The surface this nanobody covers is a set of strands bearing valines and small polar side chains, bordered by loops rich in charged residues. It belongs to a carboxypeptidase regulatory-like domain-containing protein from Pirellulales. Every complex here is modeled, and every binding outcome is a prediction drawn from those models.

Target: MFAYQLRSSLLLAILACCLLGCGDGRPTRVPISGKITVDGQPLKFGVIVFKPATGRASSGRLDADGRYVLSTYDRGDGAIAGDYTVTISGNEQLSETSHRWHAPKKYSDPTASGLTATVESPRDDLNFELTWDGGKPFVEKF

Starting nanobody: QVQLQESGGGLVQPGGSLRLSCAASGTDLDAYKNGWYRQAPGKERELVASIDIFDDIKYAESVEGRFTISRDNVKNTLYLQMNSLKPEDTAMYYCRDFFSNSWGQGTQVTVSS

Here is the predicted structure of the unmutated complex.
């Protein structure tokens, strides 16, 4: 009985020590990734941002499959646990003075995006399904 | 709506210094990558300096060692400190927010004796 209790306490102490001793002096990040679609089609261009009420934002670039991986301090390290306003800028740079929007601009405006997320534990399925609501991709020039 | 407003340009002699500012609204400069571009008459717009969310910085070879990019996340402002200015640095300077792919109206820098 004593040996079982000691082994369990040692495992808890080792786990606590790893959590305390293995940090880089920054808040713990939770790995986060997901897929973004617009009217059911992968959004293959742009950037997603998770912005907290206070503190450092997290972001990720969309890949050719419409997937993103969040980074906060290091590439792919995820986000700090908490609640976020989410914005998505679905633009593709065509030249230094033009780009194409592959998603509505409203999703890139933090006051109009209507997107939120809660980060609690690692996820690879934190997905967003956007809609044009009758609009279509367009080119913007400077 | 994203707006970027550059300031701090002007006329300066070779070897002089200028500090450009880009005040942002409608976007948070600390959430993604930002940069400074320039365009001389008859030339394509070119990257001068950029800074990403990790504070990793890139400079055009022609300005490295003379220019310093920085940002103030409290003021939501991007800076370009330009030292040891040369006549070939004469251009319209633009800031860019890579999240929204937005540009400012530009500020003119003219280096001449």
């Amino acid at each position: 009985m004593f040996a079982y209790q000691l082994r369990s306490s040692l495992l808890l102490a080792i786990l606590a020590c790893c959590l305390l001793g293995c940090g880089d002096g920054r808040p713990t990040r939770v790995p986060i990734s997901g897929k973004i679609t617009v009217d059911g089609q992968p959004l293959k261009f742009g950037v997603i941002v998770f912005k907290p009420a206070t503190g450092r934002a997290s972001s990720g670039r969309l890949d050719a499959d419409g997937r993103y991986v969040l980074s906060t301090y290091d590439r792919g390290d995820g986000a700090i646990a908490g609640d976020y306003t989410v914005t998505i800028s679905g633009n593709e740079q065509l030249s230094e003075t033009s780009h194409r929007w592959h998603a509505p601009k409203k999703y890139s405006d933090p006051t109009a995006s209507g997107l939120t997320a809660t980060v609690e534990s690692p996820r690879d399925d934190l997905n967003f399904e956007l809609t044009w609501d009758g609009g279509k991709p367009f080119v913007e020039k400077f | 709506q994203v707006q970027l407003q550059e300031s701090g340009g002007g006329l300066v002699q070779p070897g002089g210094s200028l500090r450009l500012s880009c005040a942002a609204s409608g976007t948070d400069l600390d959430a993604y990558k930002n940069g400074w571009y320039r365009q001389a008459p008859g030339k394509e717009r070119e990257l001068v300096a950029s800074i990403d969310i990790f504070d990793d910085i890139k400079y055009a070879e022609s300005v490295e060692g003379r220019f310093t990019i920085s940002r103030d996340n409290v003021k939501n402002t991007l800076y370009l400190q330009m030292n040891s200015l040369k006549p070939e640095d004469t251009a319209m300077y633009y800031c860019r927010d890579f999240f929204s792919n937005s540009w400012g109206q530009g500020t003119q820098v003219t280096v001449s004796s």

Numbering is sequential along each chain, and all replacements are in the binder. At the start, its CDR1 lies by the target's V47, V49 and K51, and its CDR2 meets target R56 and the S71 to R75 loop. CDR3 rests F99 on the strands around target S89. Each variant is made from the running best and compared with it.

## Variant 1

What do F99E and N101L do in CDR3?

Prediction: The variant is far less likely to bind, by the model, and has no reliable pose. F99 normally lies against target V47, V49, T87, I88, S89 and S108, while N101 hydrogen-bonds to target H99. Burying a carboxylate beside valines could be costly, but leucine also gives up hydrogen bonding, so either may be responsible.

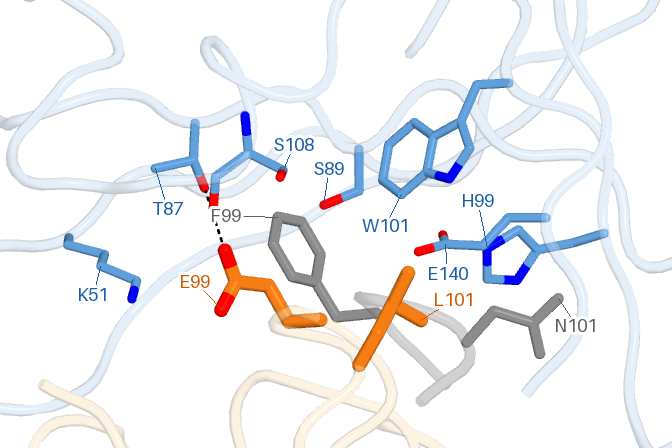
F99E and N101L near target T87, S89, H99 and S108, with old side chains gray, new ones orange and target residues blue. In every panel, a dashed line is a polar contact in that particular model; the discussion ignores those that don't recur across predictions.

## Variant 2

How does D30S in CDR1 fare with S100T in CDR3?

Prediction: The pair comes out about level. Position 30 has no lasting target contact either way, and both residues at 100 only graze target S89, N91 and W101. A salt bridge appears between binder D52 and target R75, but the start remains the running best.

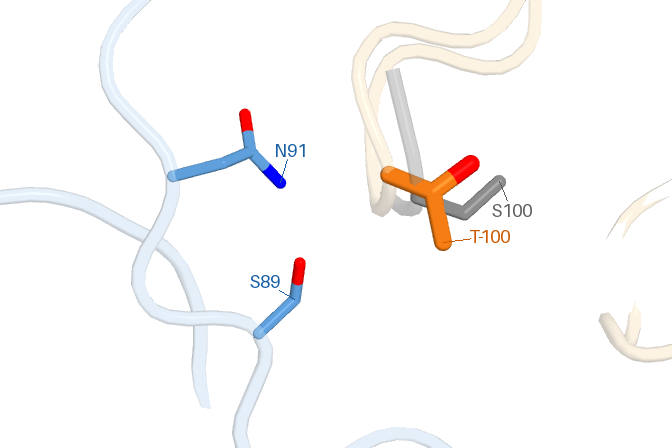
S100T beside target S89 and N91.

## Variant 3

What follows from F54V in CDR2 together with F99M?

Prediction: The change is computed to be unfavorable. Valine keeps the phenylalanine's contacts with target Y73, D74 and R75 but misses S71. Methionine retains only target V49 and loses the backbone hydrogen bonds to S89 and N91. Reduced packing probably outweighs new salt bridges from binder D52 and D55 to target R75 and R56.

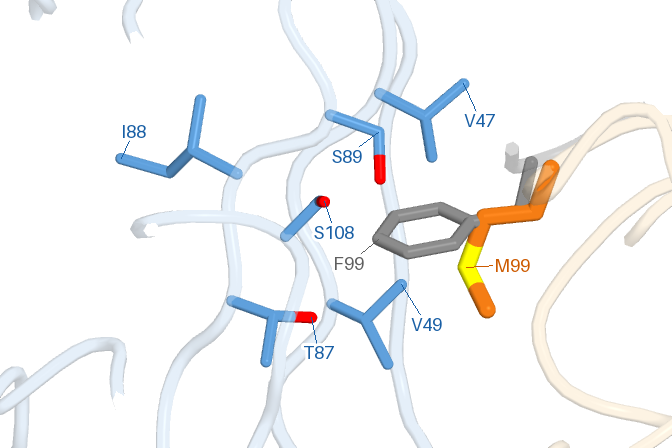
F99M among target V47, V49, T87 and S89.

## Variant 4

What does F99R do alone?

Prediction: It comes out far behind, with no dependable placement on the target. In this sequence, a flexible, charged side chain apparently cannot stand in for the ring lying over target V47 and V49.

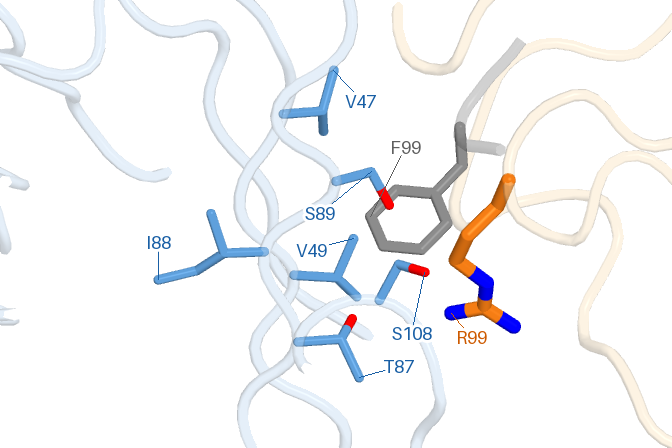
F99R with target V47, V49, T87 and S108.

## Variant 5

How does CDR2 respond to F54R and D56E?

Prediction: Binding becomes much less likely, by the model, and the pose is uncertain. F54 ordinarily sits against target S71, Y73, D74 and R75, whereas D56 only brushes R75. Arginine would bring positive charge close to that target arginine, a plausible but unisolated cause.

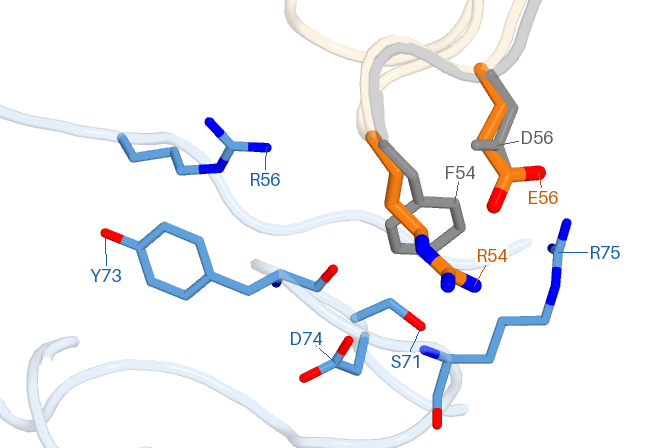
F54R and D56E, laid onto the earlier design's pose, near target R56, Y73, D74 and R75.

## Variant 6

What happens with S100T by itself?

Prediction: It comes out ahead and becomes the running best. Threonine still only skims target S89 and N91, now with H99 in place of W101. Binder D55 gains a salt bridge to target R56, while hydrogen bonds from binder A31 to target S59 and binder N101 to target H99 disappear. These contacts do not clearly explain the gain, though a branched side chain may steady CDR3.

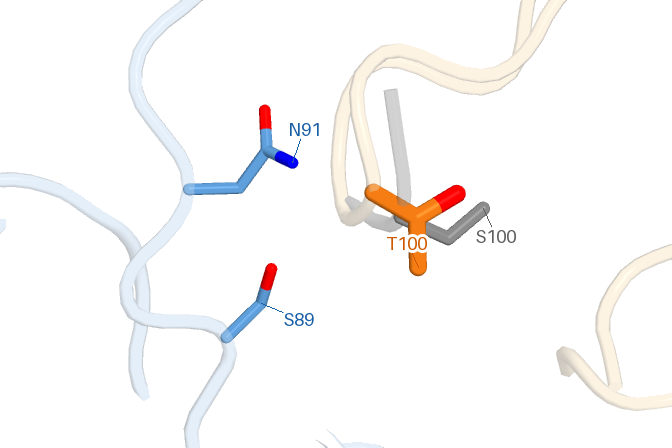
S100T next to target S89 and N91.

## Variant 7

With T100 in place, what comes of N34P in CDR1 and F99R?

Prediction: The combination is computed to be strongly unfavorable, and no convincing pose emerges. N34 has no stable target contact, but proline removes a backbone hydrogen-bond donor and could disturb the fold. The simultaneous loss of the F99 ring leaves the cause open.

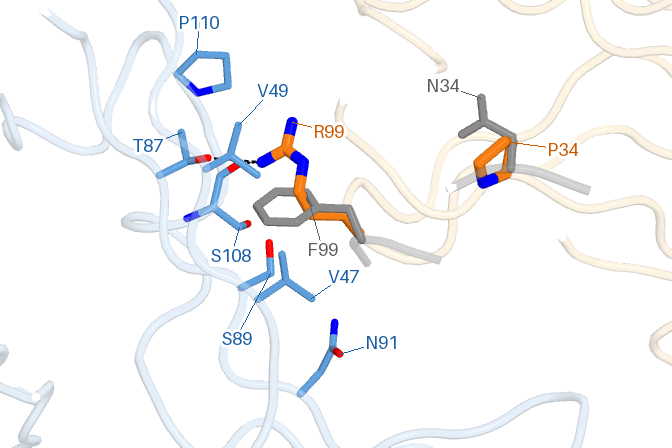
F99R and N34P, with target V47, V49, S89 and N91.

## Variant 8

What is the effect of D28S in CDR1 and R96K in CDR3?

Prediction: The variant is about as likely to bind, by the model, and is not kept. In the running best D28 only grazes target K51, as serine then does. Lysine turns arginine's faint contact with target Q93 into a hydrogen bond, with no net benefit for the pair.

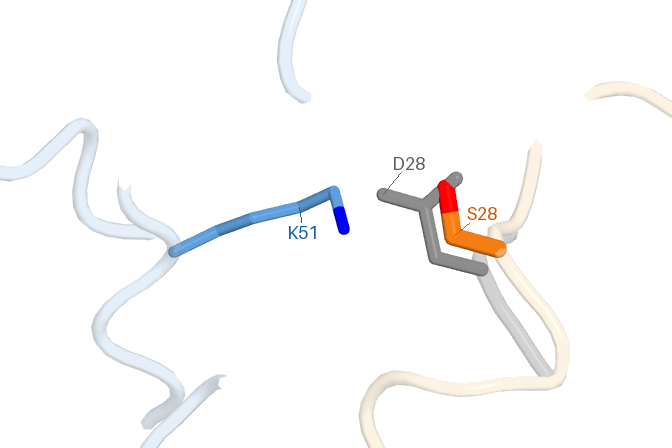
D28S beside target K51.

## Variant 9

How does F99R alone fare now that T100 is present?

Prediction: It falls behind, though it does have a modeled pose. Arginine lies on target V47 and V49 and hydrogen-bonds to T87, S89 and the S108 backbone. Packing on target I88 and the binder's backbone bond to S89 are lost, and binder D56 pairs with target R75 as D55 leaves target R56. The new polar contacts seem not to repay the ring's loss here.

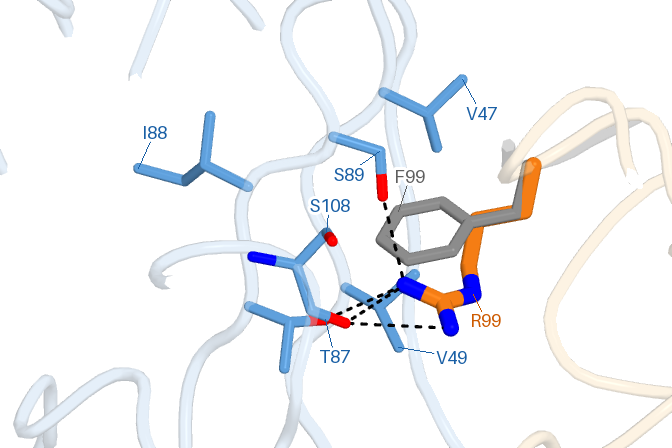
F99R among target V47, V49, T87, S89 and S108.

## Variant 10

What does I53Q do in CDR2?

Prediction: The effect is computed to be roughly neutral, and the running best stands. Glutamine keeps the backbone hydrogen bond to target R56 and exchanges isoleucine's packing on target S71 for a hydrogen bond to target S59. Gains and losses elsewhere appear to balance too.

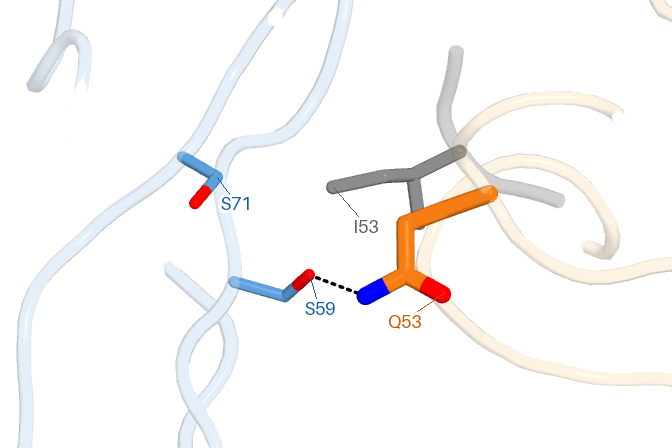
I53Q with target S59 and S71.

## Variant 11

What if A31D in CDR1 accompanies I53Q?

Prediction: This variant is more likely to bind, by the model, and both replacements carry forward. Aspartate keeps alanine's contact with target V49 and adds a salt bridge to target K51, while Q53 again bonds to target S59. Binder D52 and D56 pair with target R75, and D55 leaves target R56. Since I53Q alone is neutral, the comparison points to A31D and its charge pairing, at least alongside Q53.

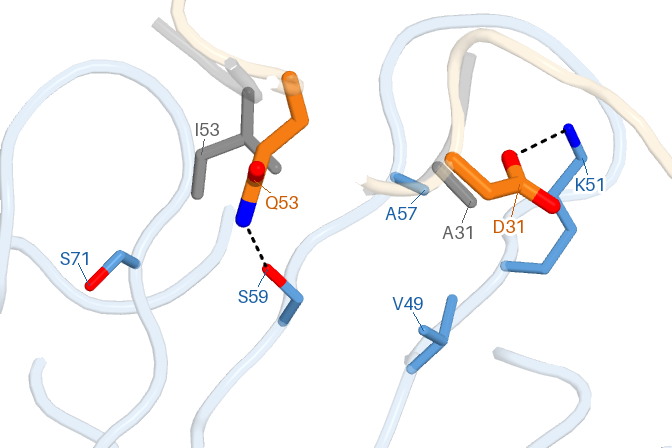
A31D and I53Q near target V49, K51, S59 and S71.

## Variant 12

What results from Y32L in CDR1 and F54M?

Prediction: The design comes out far behind, without a trustworthy pose. Y32 packs on target V47 and hydrogen-bonds to R61, and F54 rests on target S71, Y73 and R75. Both new side chains are hydrophobic, so ring shape or the tyrosine hydroxyl may be what is missed.

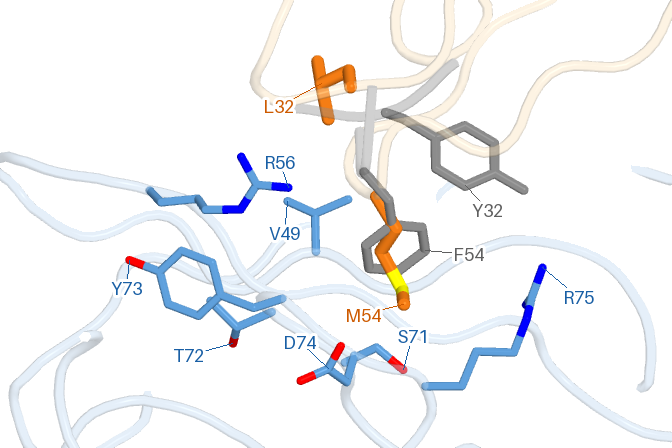
F54M and Y32L with target V49, S71, Y73 and R75.

## Variant 13

How does F98G affect the design?

Prediction: It is computed to be unfavorable. This CDR3 phenylalanine has only a marginal contact with target N91, and glycine has no steady one. Binder R96 loses its hydrogen bond to target H99, and binder N101 leaves target F142 while bonding to N91. F98 may therefore help shape the loop.

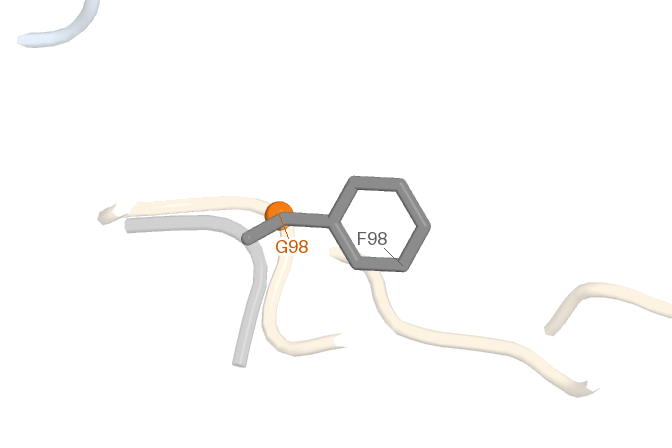
F98G, with no target residue close enough to draw.

## Variant 14

And F98T at the same position?

Prediction: This too is less likely to bind, by the model. Threonine brushes target N91 as phenylalanine does, so the contacts offer no explanation. With glycine and threonine both behind, the ring's bulk may matter within the binder.

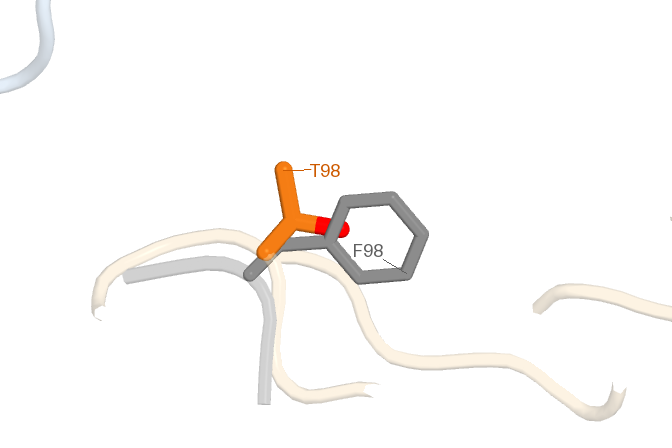
F98T, with no target residue within drawing range.

## Variant 15

What do D31I and N101G do together?

Prediction: They come out behind. Isoleucine still packs on target V49 but cannot form the salt bridge to K51. Glycine gives up asparagine's hydrogen bond to target H99 and most of its contact with H99 and F142. Either loss could account for the result.

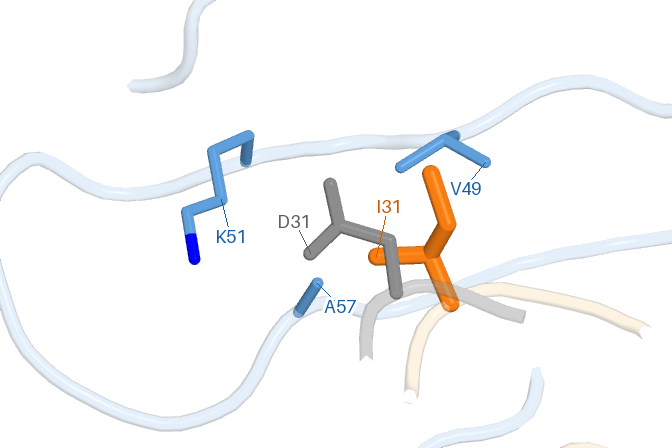
D31I near target V49, K51 and A57.

## Variant 16

How does F98G fare when joined by F99Y?

Prediction: The pair is computed to be highly unfavorable. Tyrosine keeps target V47, V49 and S89 and hydrogen-bonds to T87, but no longer packs on I88 or S108. G98 again lacks steady contact. The drop exceeds that for F98G alone, suggesting that the added hydroxyl shifts the ring to a poorer fit.

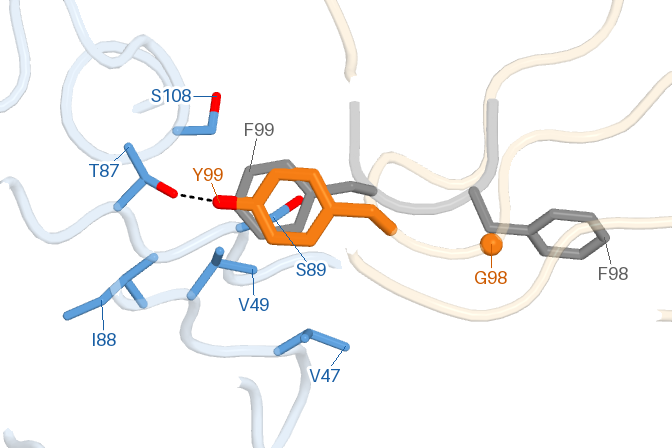
F99Y and F98G, with target V47, V49, T87 and S108.

## Variant 17

What about F99Y with D31V?

Prediction: The variant is far less likely to bind, by the model. Valine keeps target V49 and gains a backbone hydrogen bond to S59, but forfeits the K51 salt bridge. Tyrosine bonds to both the side chain and backbone of target T87, again losing I88 and S108. Both replacements may contribute.

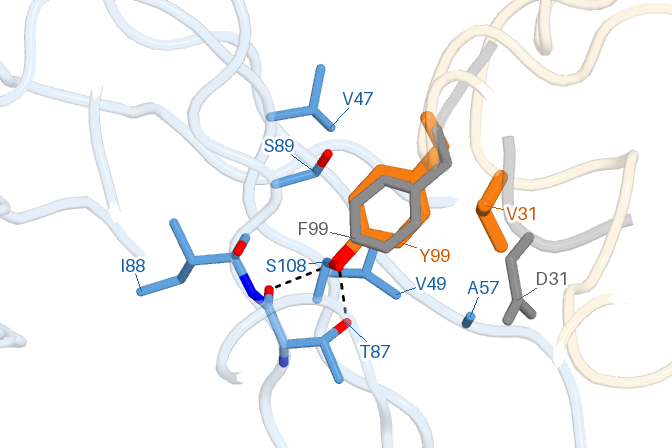
F99Y and D31V near target V47, V49, A57 and T87.

## Variant 18

What do D30S and F99R do in the design carrying D31, Q53 and T100?

Prediction: The pair comes out ahead and becomes the running best. Position 30 still has no lasting contact. Arginine gives up the ring's packing except on target V49, but hydrogen-bonds to T87, S89 and the S108 backbone. Unlike in variant 9, the binder's backbone bond to target S89 survives. Framework R45 moves from target T97 to E96, and binder Y32 trades its bond to target R61 for packing on S59. The surrounding sequence may now position arginine better, but neither replacement is tested alone in this background.

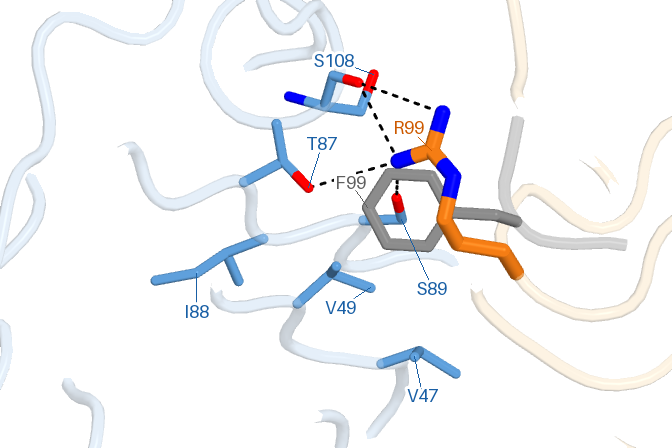
F99R beside target V49, T87, S89 and S108.

## The resulting design

The overall best carries D30S, A31D, I53Q, F99R and S100T. It comes out far ahead of the start in the prediction, with a confidently modeled interface.

Final nanobody: QVQLQESGGGLVQPGGSLRLSCAASGTDLSDYKNGWYRQAPGKERELVASIDQFDDIKYAESVEGRFTISRDNVKNTLYLQMNSLKPEDTAMYYCRDFRTNSWGQGTQVTVSS

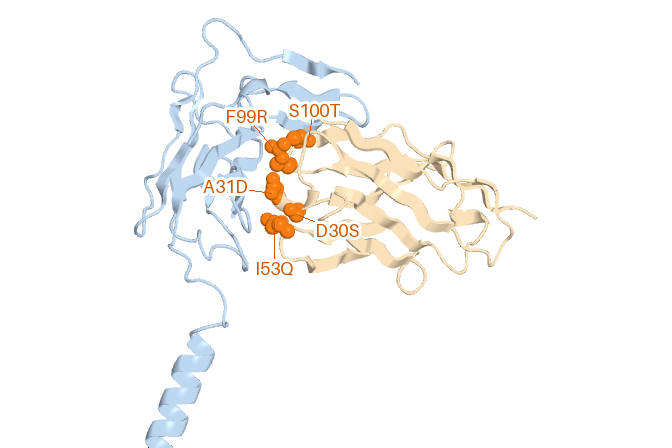
The whole final complex, with the target pale blue, the binder pale orange and side chains that differ from the start as orange spheres.

## What this target wants

The predictions favor acidic side chains facing the target's basic rim: binder D31, supported by D28, at K51, and binder D52 and D56 at R75. They also favor keeping the rings of binder Y32 on target V47, binder F54 on the target's S71 to R75 loop, and binder F98, which probably supports CDR3.

Binder position 99 covers the central strands. Phenylalanine serves through broad packing, while arginine can hydrogen-bond to target T87, S89 and S108 but comes out ahead only alongside S30, D31, Q53 and T100. Nearby, the predictions favor threonine at 100, and the best design keeps N101 against target N91 and Q93, with framework W103 on target F142. Position 53 accepts isoleucine or glutamine.

The predictions argue against shrinking F98. Variants with a hydrophobic replacement for D31, no ring at 32 or 54, no asparagine at 101, proline at 34, or glutamate, methionine or tyrosine at 99 also fall behind, although each of those replacements is tested only in combination.